# Nanobody variants against an Exiguobacterium HTH arsR-type domain-containing protein

Target, the HTH arsR-type protein (possibly one domain of it): MDSRHTEEQADLLALQKFQHNFENSLKSSIIYLLRDGALTIGELEQRIDQSHGQILEQLQELIEDGLVIQQMSEKVHGLAYYLTAPAEDLVRQFKESIRWSKQHIRY

Starting nanobody, numbered sequentially along the chain: QVQLQESGGGLVQAGGSLRLSCAVSGITVSLYNVYWYRQAPGKQRELVAIIQNNGLPLYADSAKGRFTISRDNTKNTVYLQMDNLKPEDTAVYYCNARRRGVKYWGQGTQVTVSS

A model of the two together, with the target as the first chain:
Amino acid sequence: MDSRHTEEQADLLALQKFQHNFENSLKSSIIYLLRDGALTIGELEQRIDQSHGQILEQLQELIEDGLVIQQMSEKVHGLAYYLTAPAEDLVRQFKESIRWSKQHIRY
Amino acid sequence: QVQLQESGGGLVQAGGSLRLSCAVSGITVSLYNVYWYRQAPGKQRELVAIIQNNGLPLYADSAKGRFTISRDNTKNTVYLQMDNLKPEDTAVYYCNARRRGVKYWGQGTQVTVSS
């Protein structure tokens, strides 16, 4: 078997896993909103028109995917959510995608 | 074979209580995050509560203050204690265990709350 086909199959699998993390706009929105530091679920709810339970569910998936960390914070008297280093890298890619969209999408 | 079996559902008057059980075999339940979901007829499945593998309980707004999720590791079972039940809580309740991309679902148990 050609080792290049094996590497290609690994690349396709990696792309599928990347796409899973953005399977809906809610996950992407949560990651982007956390770009400037930790937020509580209540603060996320103020910025996203989705229910508490929907945001909570997506936060748990993001934690399981290694993109978000939850931590008890005395400053906010509850759980705060932070991006991991891999997710901070995704924010840079999001900023480039946002810039591209603003340049190329016209009404 | 991994199996999640919900039980404890039934018919109850509004204001009443039920305790649902999710008995787990084939895996060690404390290694998993365990979710309770519910689905009413004609509605989408919604999250009710989570118990994380570290033991931390989390609740959707509909459950806060009325429902309590817990785990008994010696029985490999997760519970949902539901108090002050309302007709709006009528649904099929499912447990779901998750770890590192692996998901297992139960078959569901019917909860019916009469007015």
């Amino acid at each position: 078997m050609d080792s290049r086909h094996t590497e290609e199959q690994a690349d396709l699998l990696a792309l599928q896993k990347f796409q899973h993390n953005f399977e809906n706009s809610l996950k992407s929105s949560i990651i982007y909103l956390l770009r400037d530091g930790a937020l509580t679920i209540g603060e996320l709810e103020q910025r996203i028109d989705q229910s508490h339970g929907q945001i909570l569910e997506q936060l748990q998936e993001l934690i399981e995917d290694g993109l978000v960390i939850q931590q008890m914070s005395e400053k906010v008297h509850g759980l705060a959510y932070y991006l991991t280093a891999p997710a901070e890298d995704l924010v840079r890619q999001f900023k480039e995608s946002i810039r591209w969209s603003k340049q190329h999408i016209r009404y | 074979q991994v199996q999640l079996q919900e039980s404890g559902g039934g018919l109850v008057q509004a204001g009443g209580s039920l305790r649902l059980s999710c008995a787990v075999s084939g895996i060690t339940v404390s290694l998993y995050n365990v979710y309770w979901y519910r689905q009413a007829p004609g509605k989408q499945r919604e999250l009710v509560a989570i118990i994380q593998n570290n033991g931390l309980p989390l609740y959707a707004d509909s459950a806060k203050g009325r429902f309590t999720i817990s785990r008994d590791n010696t029985k490999n079972t997760v519970y949902l204690q539901m108090d002050n039940l309302k007709p709006e809580d009528t649904a099929v309740y499912y447990c779901n265990a998750r770890r590192r991309g692996v998901k297992y679902w139960g078959q569901g148990t019917q909860v019916t709350v009469s007015s």

All structures and binding outcomes here came from computation, not measurement.

## The CDR1 and CDR2 contacts

The first variant changed N to R at position 33 and I to D at position 50. N33 had hydrogen-bonded to target E64, and I50 had packed against target L56 and Q60. Predicted association was strongly disfavored relative to the starting design. No reliable pose emerged, but burying a carboxylate against leucine was a plausible cost.

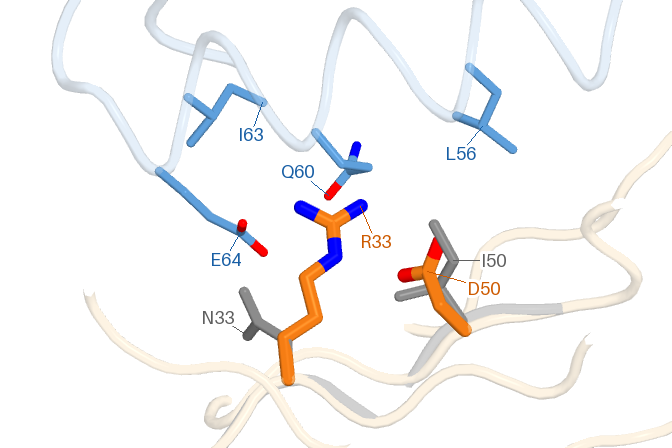
N to R at 33 and I to D at 50, overlaid on the earlier pose near target L56, Q60 and E64, with old side chains gray, new ones orange and target residues blue. Only one of the repeated predictions is pictured each time, with dashes for its possible hydrogen bonds; the text follows the consensus of the predictions, so the two can differ.

Next came L to Y at position 58 and Y to W at position 59. L58 had rested on target L56, while Y59's backbone hydrogen-bonded to target H52. Against the starting design, the computed outcome was sharply negative for binding. The binder's placement was uncertain; the larger rings may have been hard to accommodate.

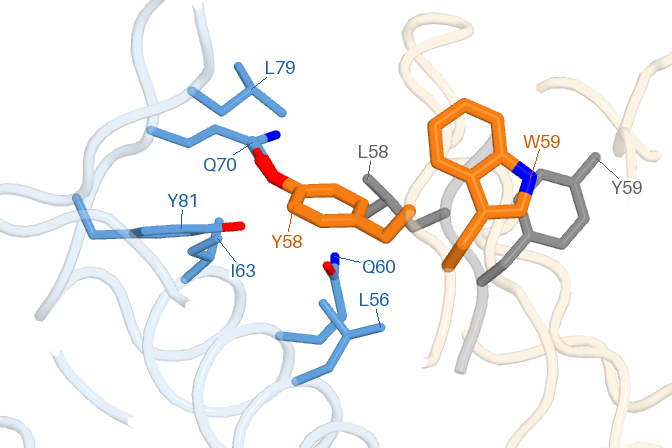
L to Y at 58 and Y to W at 59, near target L56, Q70 and L79.

Another variant changed L to F at position 56, which touched target L79, and R to N at position 100, which had no steady contact. This form was predicted to grip about as tightly as the starting design, and was not kept. F56 still packed on target L79, apparently trading one hydrophobic contact for another.

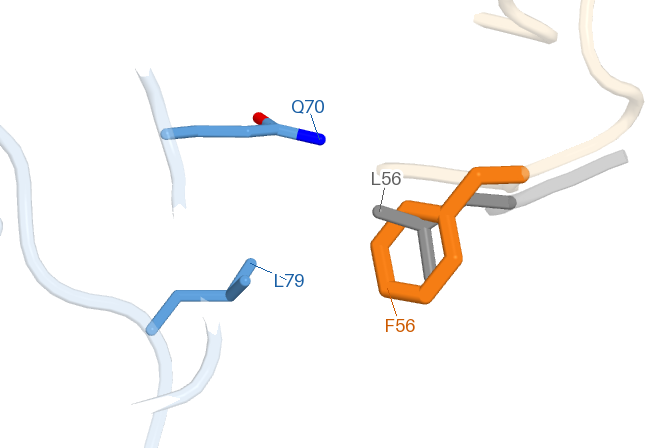
L to F at 56, beside target Q70 and L79.

Y to L at position 32, N to T at position 33 and R to N at position 100 came together. Only N33 had a steady partner, target E64. The modelled interface bound better, making this the current lead. T33 hydrogen-bonded to and packed against target Q60, while L32 and N100 made no lasting contact. Binder R98 also gained packing on target E61 and a salt bridge to D65, though it approached the like-charged K27. Threonine's compact, partly polar side chain may have suited Q60, but no change was isolated.

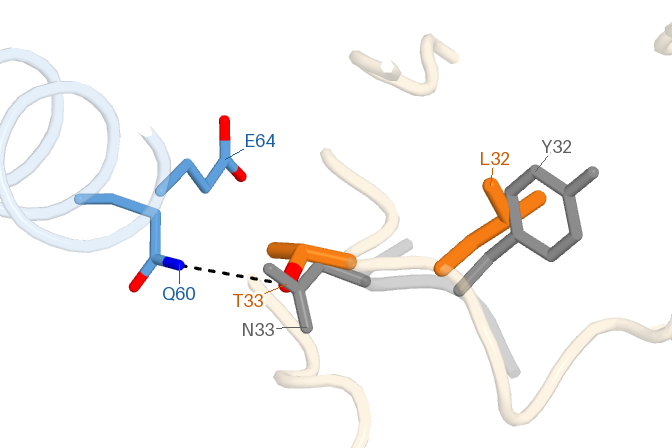
N to T at 33 and Y to L at 32, with target Q60 and E64.

## The helix around target Q60 and the neighboring strands

The lead then received T to Q at position 33, L to T at position 58 and R to K at position 98. T33 had contacted target Q60, L58 target L56, and R98 had salt-bridged target E64 and D65. The complex was predicted to be far less stable, with no dependable pose. Lysine kept the charge but lacked arginine's broad hydrogen-bonding group, one of several possible costs.

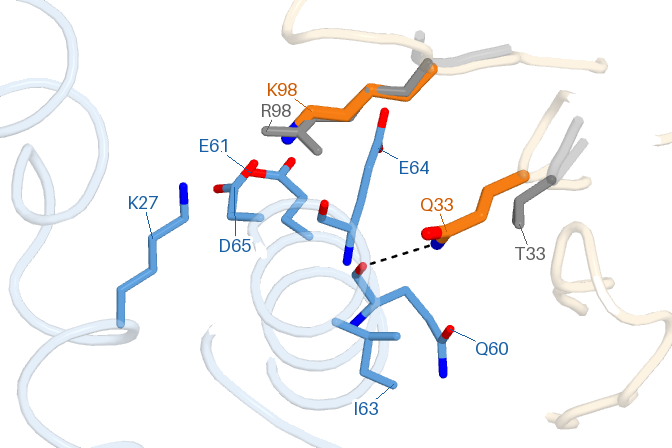
R to K at 98 and T to Q at 33, near target Q60, E64 and D65.

The next variant changed T to V at position 33, Y to F at position 35 and L to S at position 56. T33 and Y35 had hydrogen-bonded to target Q60 and E64 respectively; binder L56 by now only grazed target Q70 and L79. Predicted binding was much looser than the current lead's. The pose was unresolved, but losing both hydrogen-bonding hydroxyls could have contributed.

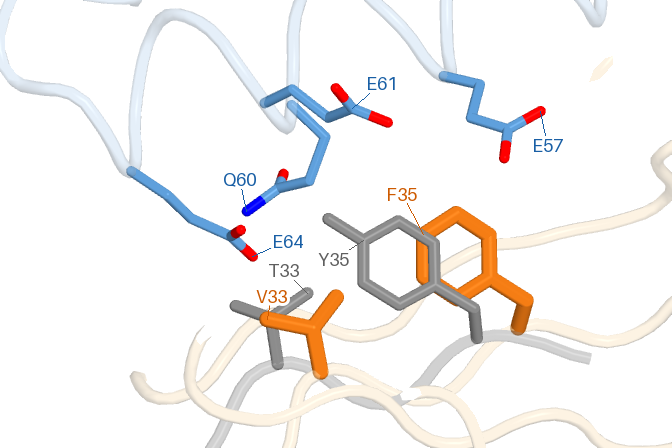
Y to F at 35 and T to V at 33, near target Q60 and E64.

L to W at position 56 and L to Y at position 58 replaced the light touch on target Q70 and L79 and the packing on target L56. Computed association was heavily disfavored relative to the current lead. W56 just brushed target Q70, while Y58 hydrogen-bonded to it and packed on target L56 and L79. These added contacts did not explain the loss.

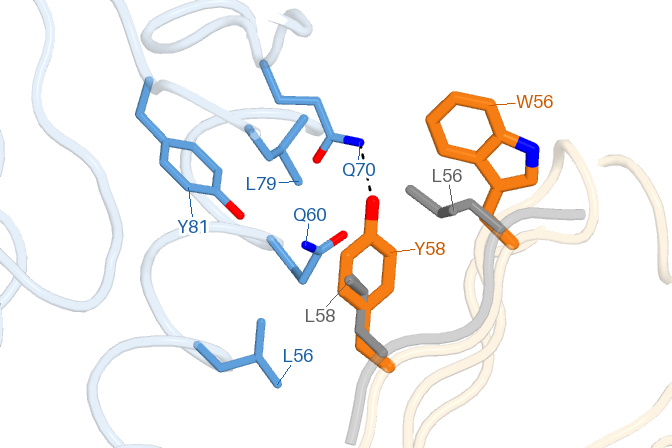
L to Y at 58 and L to W at 56, with target L56, Q70 and L79.

I to E at position 50 was paired with K to R at position 103. I50 had sat on target L56 and Q60, and K103 had salt-bridged target E61. The computed result was strongly negative for binding, and no trustworthy pose was found. As with aspartate, an acid probably suited this hydrophobic spot poorly, though R103 could have contributed.

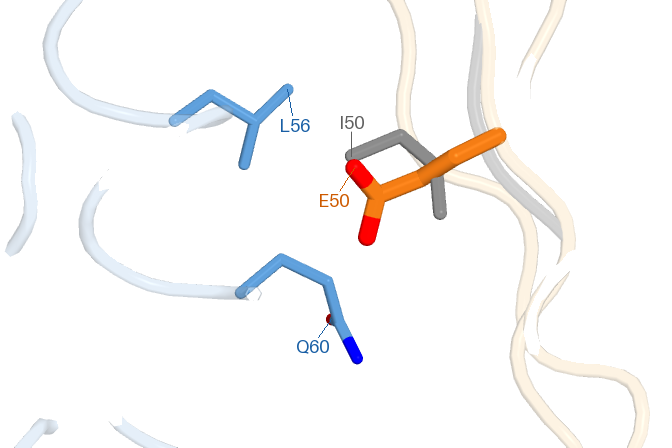
I to E at 50, overlaid on the earlier pose beside target L56 and Q60.

Y to R at position 35, L to Y at position 58 and Y to N at position 59 followed. The old residues had contacted target Q60 and E64, L56, and H52 respectively. This form was predicted to grip far less tightly. R35 salt-bridged target E64, Y58 repeated its earlier contacts, and N59 only skimmed target H52 and L56. Binder T33 moved its hydrogen bond from target Q60 to E64. Losing the backbone bond to target H52 may have signaled a shifted fit.

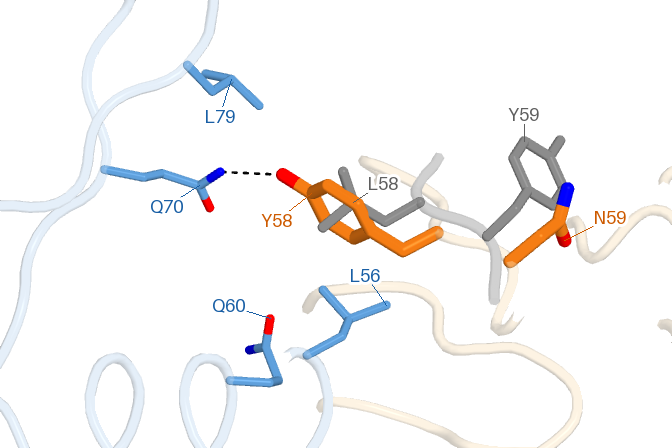
L to Y at 58 and Y to N at 59, near target L56, Q70 and L79.

The same contacts were probed with Y to H at position 35, L to M at position 58 and Y to L at position 59. The modelled interface bound much worse than the current lead's. Without a credible pose, the cause remained unclear.

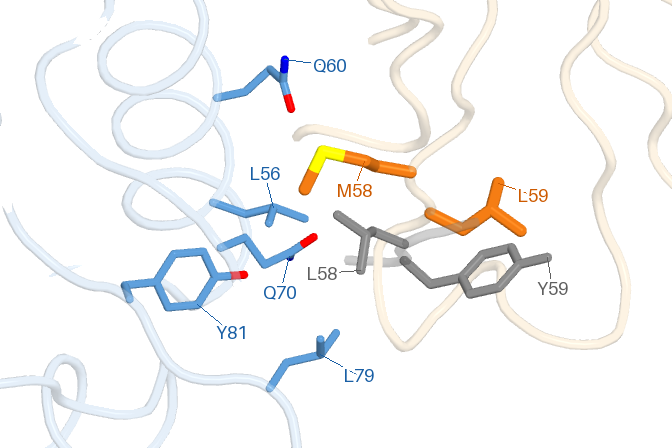
L to M at 58 and Y to L at 59, near target L56, Q70 and L79.

Then came Y to Q at position 35, L to Y at position 56 and Y to H at position 59. Y35 had engaged target Q60 and E64, binder L56 had grazed target Q70 and L79, and Y59 had bonded to target H52. The predicted complex was far less stable and its geometry uncertain. Any residue could offer a backbone bond, so Y59's ring may have mattered by positioning the chain.

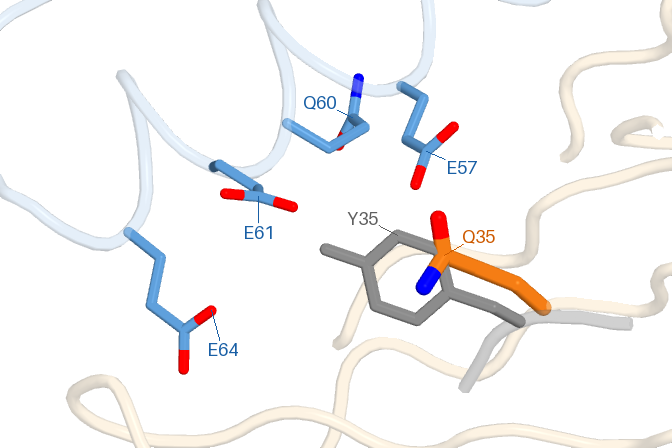
Y to Q at 35, near target Q60, E61 and E64.

I to L at position 50, Q to H at position 52 and L to F at position 58 were combined. I50 and L58 had shared target L56, and Q52 had hydrogen-bonded to target Q60 and Q70. The changes produced much looser computed binding, without a convincing pose. Histidine may have been unable to span both glutamines, or the reshaped hydrophobic pair may have fitted poorly.

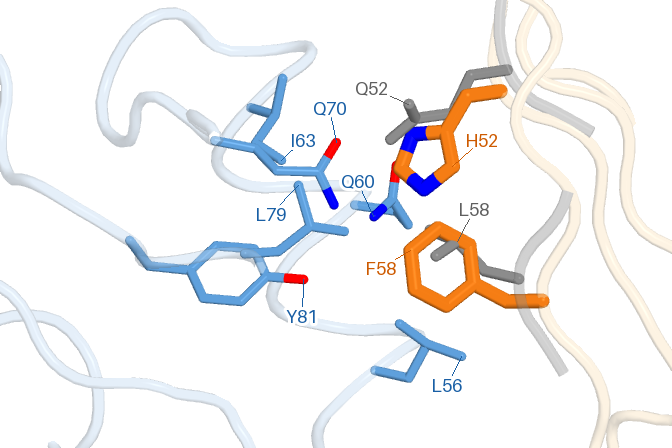
L to F at 58 and Q to H at 52, near target L56, Q60 and Q70.

## The acidic patch and its flanks

A further variant changed Q to S at position 52, Y to N at position 59 and R to N at position 98. These had contacted target Q60 and Q70, H52, and the E61, E64 and D65 cluster respectively. Predicted association fell far below the current lead's. Docking was inconclusive, but shorter side chains probably lacked reach, and asparagine could not form salt bridges.

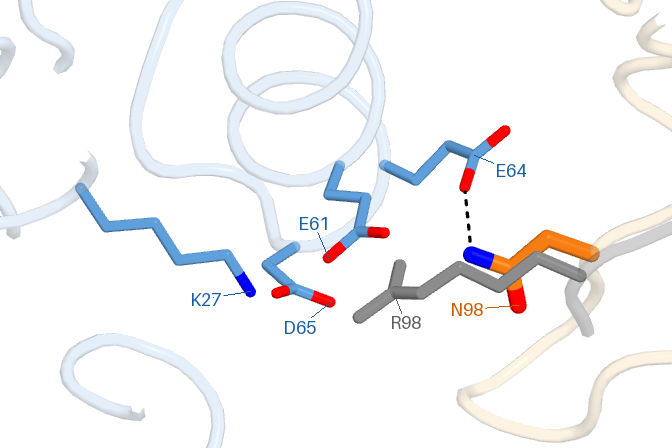
R to N at 98, near target K27, E61, E64 and D65.

T to Q at position 33 and I to F at position 50 altered two residues lying against target Q60, with I50 also touching target L56. The computed outcome was strongly negative for binding. No pose was well supported; the extra bulk may have crowded the helix.

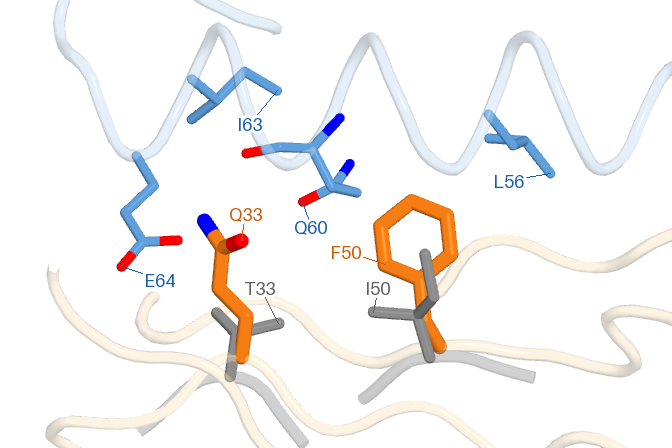
I to F at 50 and T to Q at 33, near target L56 and Q60.

Y to R at position 35 was next combined with L to R at position 56. Y35 had packed on target Q60 and hydrogen-bonded to E64, while binder L56 had scarcely reached target Q70 and L79. This form was predicted to grip more tightly and became the current lead. R35 salt-bridged target E64, and R56 hydrogen-bonded to target Q70 while packing on L79, though binder Q52 lost its packing on target Q60. Arginine plausibly matched the acid at one site and offered a polar tip on a hydrophobic stem at the other. R35 had also appeared in a much weaker predicted binder, so context evidently mattered.

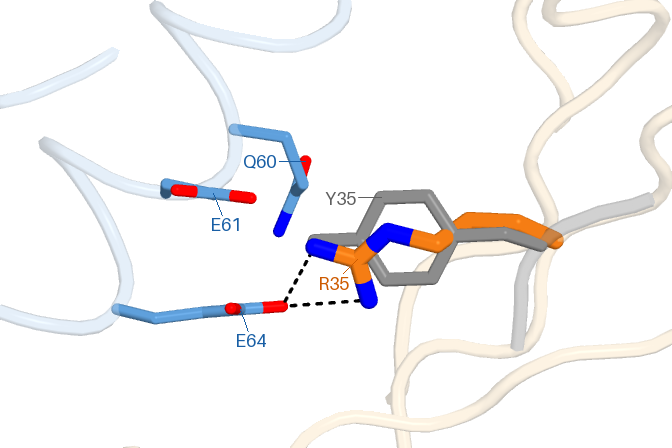
Y to R at 35, with target Q60, E61 and E64.

That lead received R to M at position 56 and R to F at position 98, replacing the partners of target Q70 and L79 and of the acidic cluster. The modelled interface bound far worse and had no settled pose. Neither replacement could reproduce arginine's polar bonds, a likely cost.

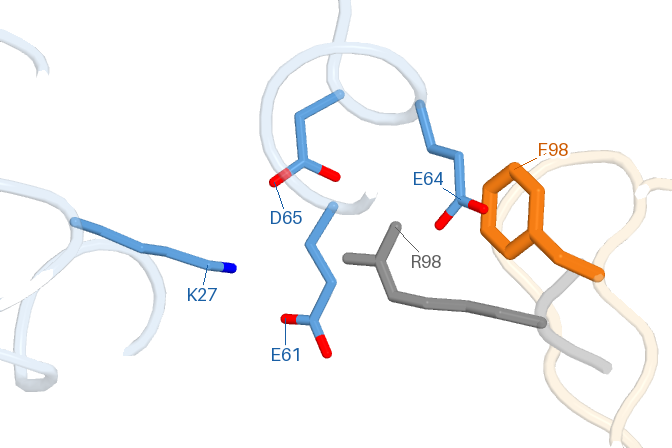
R to F at 98, near target K27, E61, E64 and D65.

L to Y at position 58 was paired with R to N at position 98, at the contacts with target L56 and the acidic cluster. The complex was computed to be much less stable. Its arrangement was uncertain, though the missing salt bridges were a reasonable suspect.

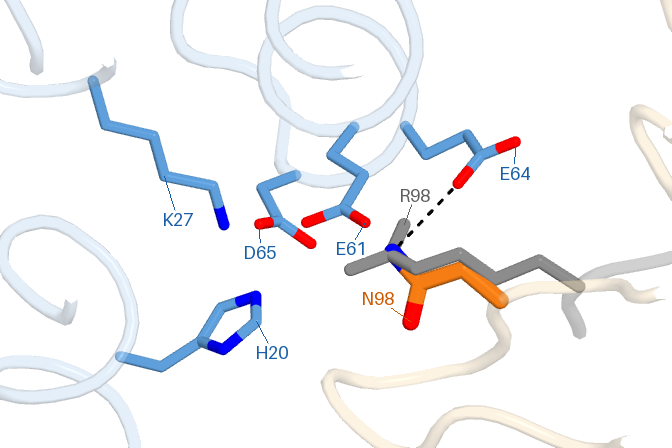
R to N at 98, near target H20, K27, E61, E64 and D65.

Next were R to S at position 35, I to L at position 50 and R to H at position 98. Both arginines had salt-bridged target E64, R98 also D65, and I50 had packed on target L56 and Q60. Predicted binding was far looser than the current lead's. S35 had no steady partner, L50 touched only target Q60, and H98 merely packed on target E64. Binder T33 gained a hydrogen bond to target E64, while binder L47 lost target G53. Poorer charge pairing and packing probably both contributed.

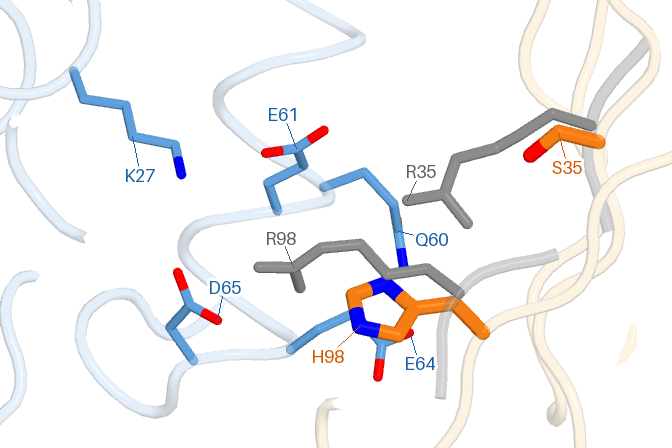
R to H at 98 and R to S at 35, near target E61, E64 and D65.

Y to G at position 59 and R to W at position 98 replaced the residues bonding to target H52 and to E64 and D65. Computed association was strongly disfavored relative to the current lead, with no clear pose. Glycine may have loosened the backbone, and tryptophan offered the acids no charge.

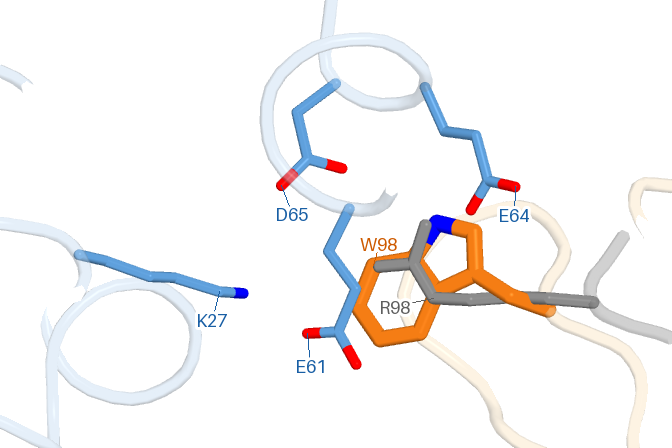
R to W at 98, near target K27, E61, E64 and D65.

## The interface as a whole

The best design carried five changes: Y to L at position 32, N to T at 33, Y to R at 35, L to R at 56 and R to N at 100. It had a confidently modelled interface and far better predicted binding than the start.

Its sequence: QVQLQESGGGLVQAGGSLRLSCAVSGITVSLLTVRWYRQAPGKQRELVAIIQNNGRPLYADSAKGRFTISRDNTKNTVYLQMDNLKPEDTAVYYCNARRNGVKYWGQGTQVTVSS

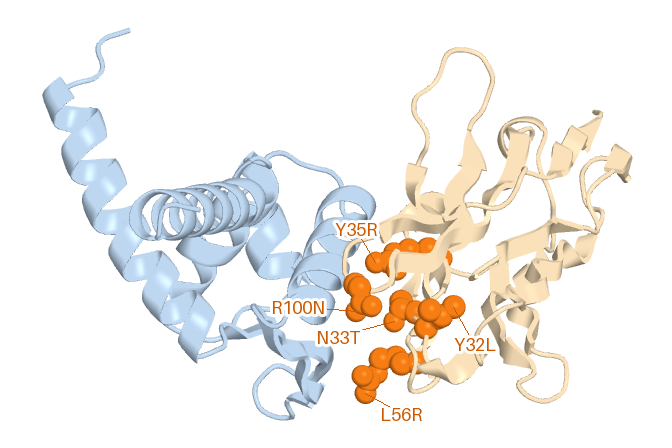
The final complex, target pale blue and binder pale orange, with changed side chains as orange spheres.

The predictions favored positive charge facing the target's acidic helix: binder R35 at E64, R98 at E64 and D65, and K103 at E61. They favored aliphatic packing around target L56, from binder L47, I50 and L58. Between and around these sat hydrogen bonds: binder T33 to target Q60, Q52 to Q60 and Q70, Y37 to E57, and Y59's backbone to H52. At binder position 56, arginine served both target Q70 and L79.

The predictions argued against acids at binder position 50, aromatic rings at 58, and giving up R98 or Y59. Every variant altering I50, Q52, L58, Y59 or R98 was predicted to bind far worse, even with conservative replacements. Since changes always came in groups, these were patterns rather than isolated effects.